# A nanobody against a Dactylosporangium response regulator

The target, a response regulator transcription factor (possibly one domain of it): MNILTLPQRSASDLDHVTVLLVADGGRLMDLTRYLPQDWTVLRRTTPEPLVRDPDIVVLDDPGPRAVTAACLRHPASAIVVVLSPYSDHQEVVDVLEAGADACVRSNTTAVVAAHVEACRRRQAA

The starting nanobody: QVQLVESGGGLVQPGGSLRLSCAASGFTFSKARMTWVRQAPGKGPEWIAVIHLDVVANRTDSTKGRFTISRDNAKNTLYLQMTSLKPEDTALYYCAKRTPIFLSGPFFYRGPGTQVTVSS

Predicted starting complex, target first:
Amino acid sequence: MNILTLPQRSASDLDHVTVLLVADGGRLMDLTRYLPQDWTVLRRTTPEPLVRDPDIVVLDDPGPRAVTAACLRHPASAIVVVLSPYSDHQEVVDVLEAGADACVRSNTTAVVAAHVEACRRRQAA
Amino acid sequence: QVQLVESGGGLVQPGGSLRLSCAASGFTFSKARMTWVRQAPGKGPEWIAVIHLDVVANRTDSTKGRFTISRDNAKNTLYLQMTSLKPEDTALYYCAKRTPIFLSGPFFYRGPGTQVTVSS
């Protein structure tokens, strides 16, 4: 039996993308600058529920338990974890196993934004 | 090849119970994030509950306390136990598997679904 995919949102849905940025610090504070201008970036210190689920959740340097909690809180969202460029491979494995859809080891916001856009293209596919 | 096949739907009276099953194959089931989604005619999809690493969360307030997600990793089967069913629960129910971004394929795989109809 062939597996069915969830329906893709229309092409216009790419114009209404909402990103939830969960961060304690400011290293990704300018993320909005590197994303399409019609995307909305909401910033929080915790992955609290929203009235409408975001399309993407970006977690800045989370522990694995925080990753799993975000995955469960936002099941329709793509979960992007950003770690230090100095993180070891085990930290990457831990967050992916905890439910992250992508893991980026970078301090460069433009690089993080590029991964977020790639993740959105995969999510919409 | 990922395969998901739902079963256990049917016609049931208000107040009744059903257990839905989702038989899964073609991936490491115990490591996958799995969810139940329902869709009623004319409405968008509604995310009912999700399970990952045997930690669960309910996503829909109207089904909280009445619907329970679980899985049996030895049988590669996901379950949705539904109780106190209401006409408003009438929908196509399907399971969905998240694809990690590093793997080929769609962001979610889903099965064809199983119809649940609650009416007197």
């Amino acid at each position: 039996m062939n597996i069915l995919t969830l329906p893709q949102r229309s092409a216009s849905d790419l114009d209404h993308v909402t990103v939830l940025l969960v961060a304690d610090g400011g290293r990704l504070m300018d993320l909005t600058r590197y994303l399409p201008q019609d995307w909305t970036v909401l910033r929080r210190t915790t992955p609290e529920p929203l009235v409408r689920d975001p399309d993407i959740v970006v977690l800045d340097d989370p522990g694995p338990r925080a990753v799993t909690a975000a995955c469960l809180r936002h099941p329709a969202s793509a979960i992007v974890v950003v770690l230090s460029p100095y993180s070891d491979h085990q930290e990457v494995v831990d967050v992916l196993e905890a439910g992250a859809d992508a893991c980026v080891r970078s301090n460069t916001t433009a690089v993080v934004a590029a991964h977020v856009e790639a993740c959105r293209r995969r999510q919409a596919a | 090849q990922v395969q998901l096949v739902e079963s256990g739907g049917g016609l049931v009276q208000p107040g009744g119970s059903l257990r839905l099953s989702c038989a899964a194959s073609g991936f490491t089931f115990s490591k996958a994030r799995m969810t139940w989604v329902r869709q009623a005619p004319g409405k968008g999809p509604e995310w009912i509950a999700v399970i990952h690493l045997d930690v669960v969360a309910n996503r829909t307030d109207s089904t909280k306390g009445r619907f329970t997600i679980s899985r049996d990793n030895a049988k590669n089967t996901l379950y949705l136990q539904m109780t106190s069913l209401k006409p408003e629960d009438t929908a196509l129910y399907y399971c969905a598997k998240r694809t990690p971004i590093f793997l080929s394929g769609p962001f979610f795989y889903r099965g064809p679904g199983t119809q649940v109809t609650v009416s007197s």

Residues are numbered sequentially along each chain, not by an antibody scheme. All structures and binding outcomes here were computed, and would need experiments to confirm them.

The nanobody's CDR1 and CDR2 loops met the target helix carrying Cys71, Leu72 and Arg73. CDR3 reached target Ala78, Asp101 and the helix bearing Arg122, while framework residues lay against the target's N-terminal stretch around Leu6.

## CDR3 and its CDR2 neighbors

The first candidate, F107L, replaced a CDR3 ring that rested on target Ala78 and Gln123. The substitution made little difference to predicted binding, and the starting design was kept. Leu107 touched target Gln8 instead, binder Ile101 picked up target Gln123, and binder Phe102 left target Leu96, so gains and losses may have balanced.

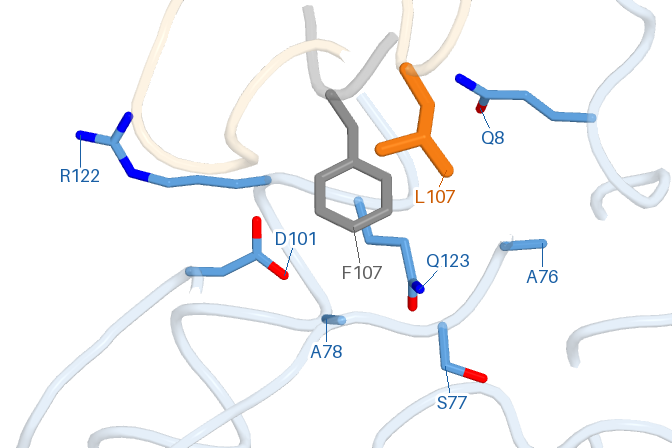
F107L, with the old side chain gray, the new one orange, and target residues including Gln8, Ala78 and Gln123 blue. In every panel, a dashed line is a polar contact in that particular model; a bond that most other predictions lack is treated as absent in the text.

The next candidate paired R59Y with G105I. In CDR2, Arg59 had formed a salt bridge with target Asp53, hydrogen-bonded to the Arg73 backbone and leaned on Arg73 and Pro75. In CDR3, the Gly105 backbone had bonded to target Arg122. The variant was predicted to bind less strongly and was dropped. No reliable structure emerged, though a lost charge pair or crowding at the glycine could have been responsible.

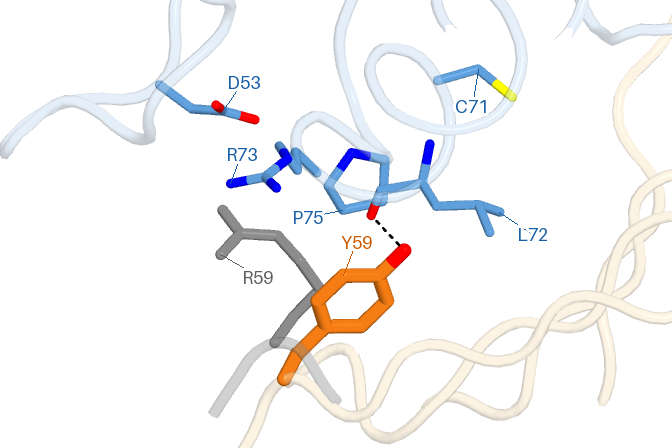
R59Y beside target Asp53, Arg73 and Pro75.

F102W and F107Y enlarged two CDR3 rings, the first lying on target Leu96 and the second on Ala78 and Gln123. Set against the starting design, the variant had inferior modelled binding. Its placement was too uncertain to explain the loss or assign it to either substitution.

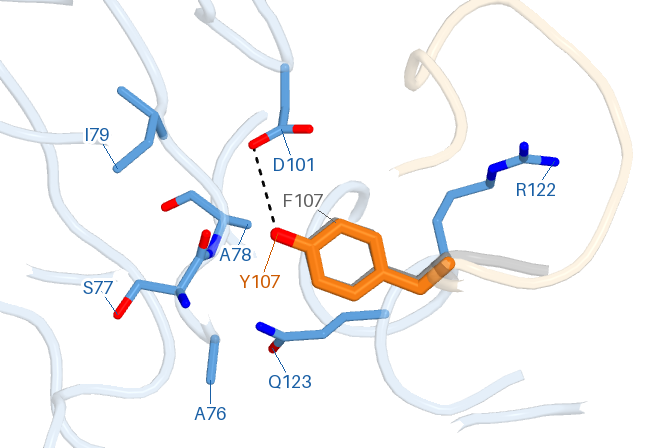
F107Y near target Ala78, Arg122 and Gln123.

R98K and F108N came together, also in CDR3. Arg98 had paired with target Asp101 and hydrogen-bonded to the Ser77 backbone, while Phe108 covered target Leu6. Computationally, this binder compared unfavorably with the starting design. Lys98 kept both interactions and added a bond to the target's Pro75 backbone, and Asn108 still touched Leu6. The contacts alone did not explain the decline, although a small amide is probably a poorer partner for leucine than a phenyl ring.

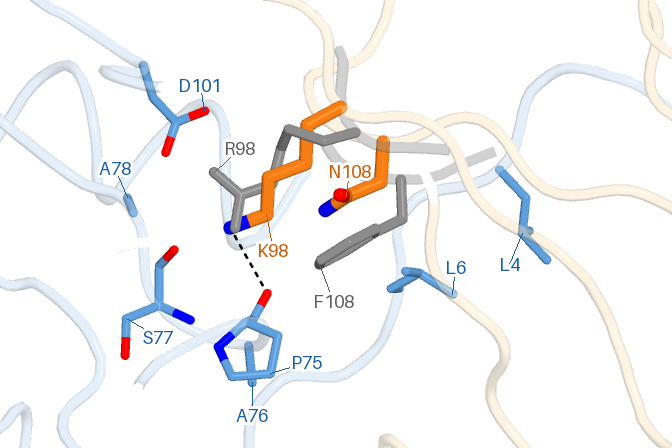
R98K and F108N with target Leu6, Pro75, Ser77 and Asp101.

V50M lengthened a CDR2 side chain seated on target Leu72 and Pro75, while R98G removed the one that held Ser77 and Asp101. Together they severely impaired predicted binding. There was no dependable model of the complex. Loss of the salt bridge was a plausible cause, but the methionine may have contributed.

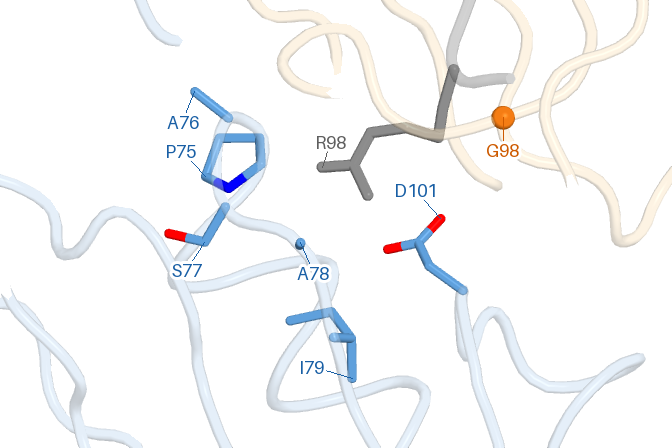
R98G near target Ser77, Ala78 and Asp101.

F107P exchanged the ring on target Ala78 and Gln123 for proline. This variant was expected to bind less strongly, so the starting design stayed. Its contacts could not be established, but proline restricts the backbone and may have distorted CDR3.

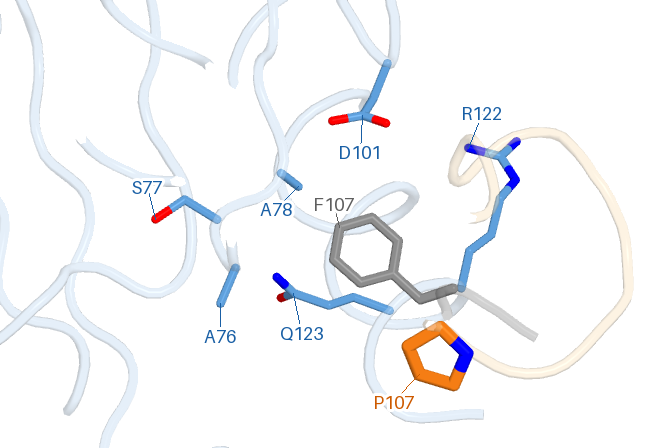
F107P with target Ala76, Ala78 and Gln123.

## CDR2 and CDR1 along the Leu72 helix

V55Y and L103W introduced two large aromatics. Binder Val55 had touched target Leu72, and binder Leu103 had bonded through its backbone to target Arg122. Predicted binding was about level with the starting design, which was retained. Tyr55 reached target Thr68 as well as Leu72, while Trp103 made only the same backbone bond. The added bulk apparently bought little.

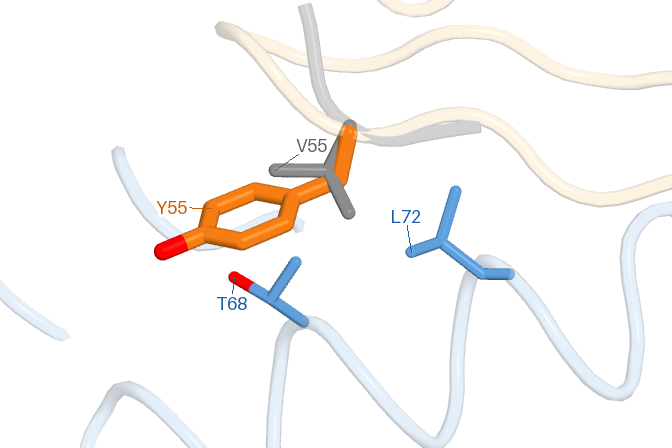
V55Y beside target Thr68 and Leu72.

A57Y and R59K both altered CDR2, where Ala57 had touched target Leu72 and Arg59 had engaged Asp53, Arg73 and Pro75. In the calculations this binder compared favorably with the start, and it became the best design so far. Tyr57 spanned target Leu72 and Arg73. Lys59 kept the salt bridge, the backbone bond and the Pro75 contact but no longer rested against Arg73, and binder His52 lost its packing against target Ala98. The tyrosine may have covered more of the helix while lysine preserved the charge, though neither substitution was tested alone.

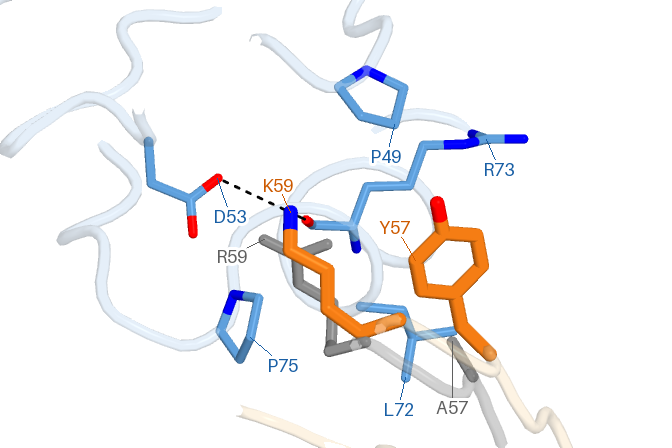
A57Y and R59K with target Asp53, Leu72, Arg73 and Pro75.

On this new background, R33E reversed a charge in CDR1. Arg33 had lain against target Cys71 and hydrogen-bonded to the Gly99 backbone. The substitution greatly weakened computed binding and was discarded. Glu33 still touched Cys71, but binder His52 lost its bonds to the target's Glu97 and Ala98 backbone, and binder Ile101 lost its bond to target Asp101. New contacts from binder Arg98 and Pro100 evidently did not compensate. The acidic Glu97 and Asp101 may have repelled the added carboxylate.

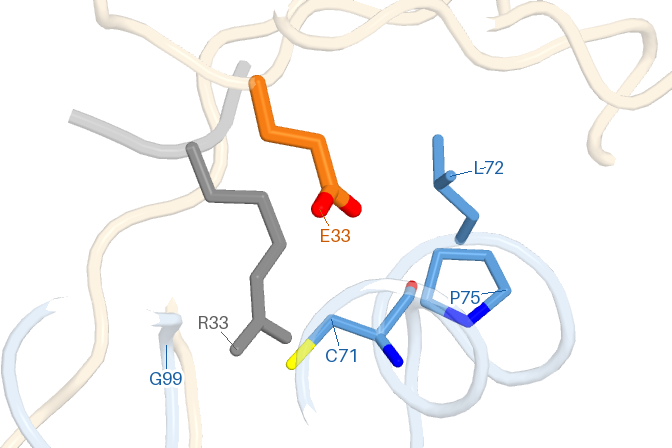
R33E near target Cys71, Leu72 and Gly99.

## Around target Asp101 and the Arg122 helix

I101F placed a ring in CDR3, where Ile101 had nestled against target Asp101, Cys119 and Arg122. The variant was predicted to bind more strongly, and I101F was carried forward with A57Y and R59K. Phe101 kept those neighbors, still bonded through its backbone to Asp101 and Arg122, and also reached target Ala78 and Gln123. The broader side chain probably filled the space between strand and helix more completely.

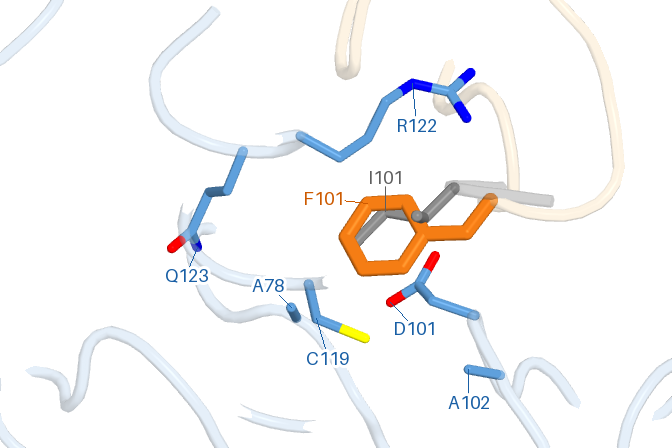
I101F among target Ala78, Asp101, Cys119, Arg122 and Gln123.

H52N shortened a CDR2 residue that now touched target Cys71 and hydrogen-bonded to the Glu97 backbone. Against the best design so far, its modelled binding was inferior, and histidine stayed. Asn52 only grazed target Thr68, Leu72 and Ala98. Binder Phe101 also lost target Ala78, although binder Pro100 gained a backbone bond to target Arg122. Asparagine was perhaps too small to bridge the gap that histidine had spanned.

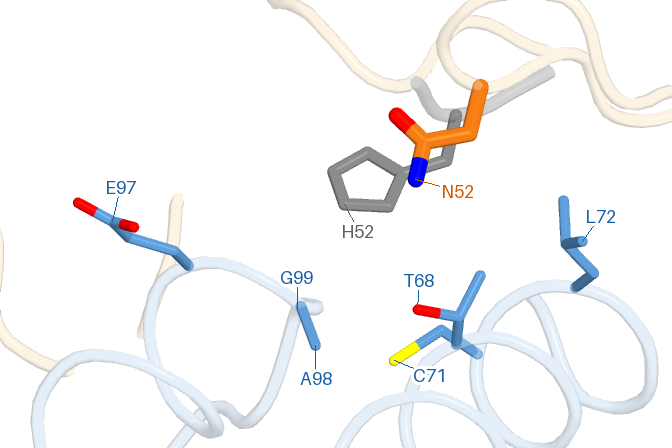
H52N with target Cys71, Leu72, Glu97 and Ala98.

F107L was then tried in the design carrying Tyr57, Lys59 and Phe101, where Phe107 lay on target Ala76, Ala78 and Gln123. Computationally, the binder compared favorably with the best design so far and replaced it. Leu107 settled against target Arg122 and Gln123, binder Gln3 met target Asn2, and binder Phe102 met target Asp101. The Phe101 backbone still bonded to Asp101, though no longer to its backbone. Since the same substitution had earlier been neutral, context mattered. Possibly Phe101, now covering Ala78, had made a second ring there unnecessary.

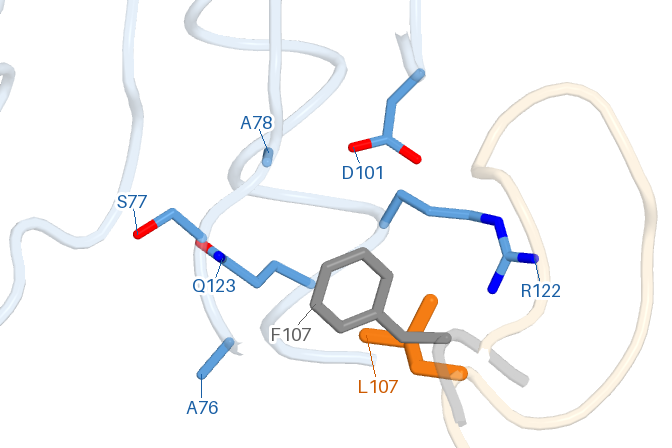
F107L near target Ala78, Arg122 and Gln123.

L107Q put a polar amide in place of the leucine lying on target Arg122 and Gln123. This left predicted binding about where it was, and leucine was kept. Gln107 hydrogen-bonded to target Gln8 and the Ala76 backbone, which may have offset the lost packing.

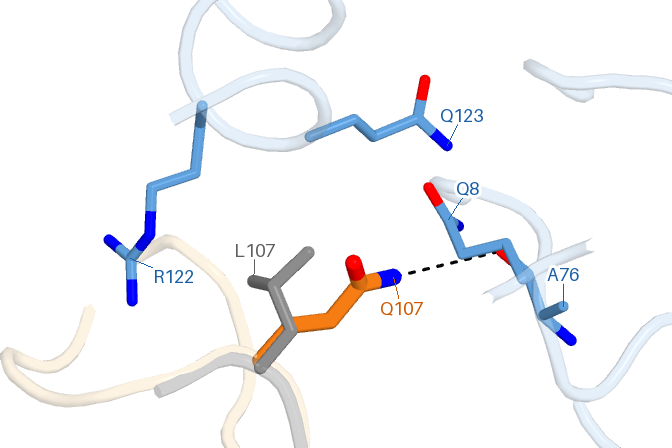
L107Q with target Gln8, Ala76, Arg122 and Gln123.

R98I replaced the arginine that held target Asp101 and the Ser77 backbone with a branched hydrocarbon. The variant was expected to bind far less strongly and was set aside. No trustworthy arrangement was obtained, but isoleucine can form neither the salt bridge nor the side-chain hydrogen bond, which likely accounted for the loss.

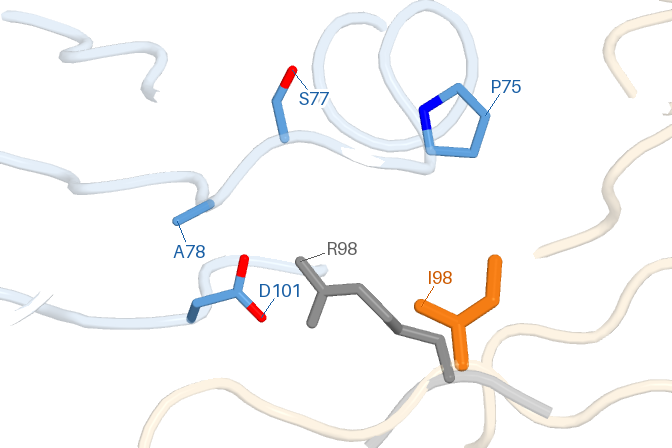
R98I beside target Ser77, Ala78 and Asp101.

V55I was combined with G105T. Binder Val55 had contacted target Thr68 and Leu72, and the binder's Gly105 backbone had bonded to target Arg122. Computed binding was far inferior to that of the best design so far. Ile55 kept only Leu72, and Thr105 touched target Ala125 instead of bonding to Arg122. Binder Phe101 lost its backbone bonds to target Asp101 and Arg122, and binder Phe102 left target Leu96. The losses clustered in CDR3, suggesting that the loop needed glycine's small size or flexibility, though the two substitutions were not separated.

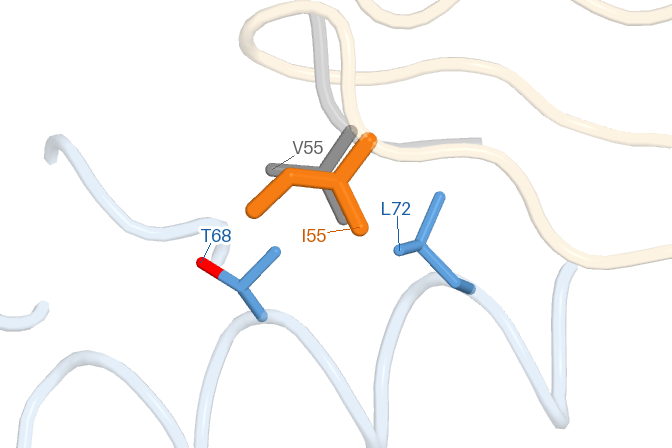
V55I beside target Thr68 and Leu72.

## The whole interface

The best design overall carried A57Y, R59K, I101F and F107L. Its predicted binding was far better than the starting nanobody's, and its interface was modelled with confidence.

Its sequence: QVQLVESGGGLVQPGGSLRLSCAASGFTFSKARMTWVRQAPGKGPEWIAVIHLDVVYNKTDSTKGRFTISRDNAKNTLYLQMTSLKPEDTALYYCAKRTPFFLSGPLFYRGPGTQVTVSS

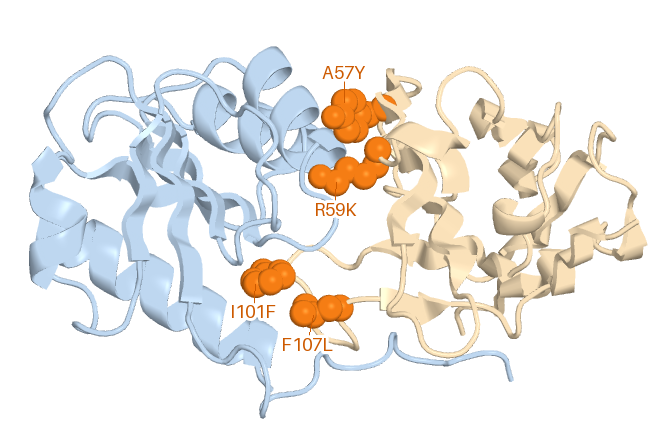
The final complex, with the target pale blue, the binder pale orange and the side chains that differ from the start as orange spheres.

In CDR3, the predictions favored arginine at 98 to meet target Asp101, and phenylalanine at 101 to pack between target Ala78 and the Arg122 helix. With that ring present, position 107 did better with leucine than phenylalanine, and about equally well with glutamine. Along the target's Leu72 helix, they favored binder Arg33 and His52, and Tyr57 together with a positive Lys59 facing target Asp53. The framework supplied contacts to the target's N-terminal stretch through Trp47, Tyr94 and Arg110.

The predictions argued against an acidic residue at binder position 33, an uncharged one at 98, asparagine at 52 and proline at 107. More tentatively, since the evidence came from paired substitutions, they favored keeping glycine at 105 and a hydrophobic side chain at 108 over target Leu6.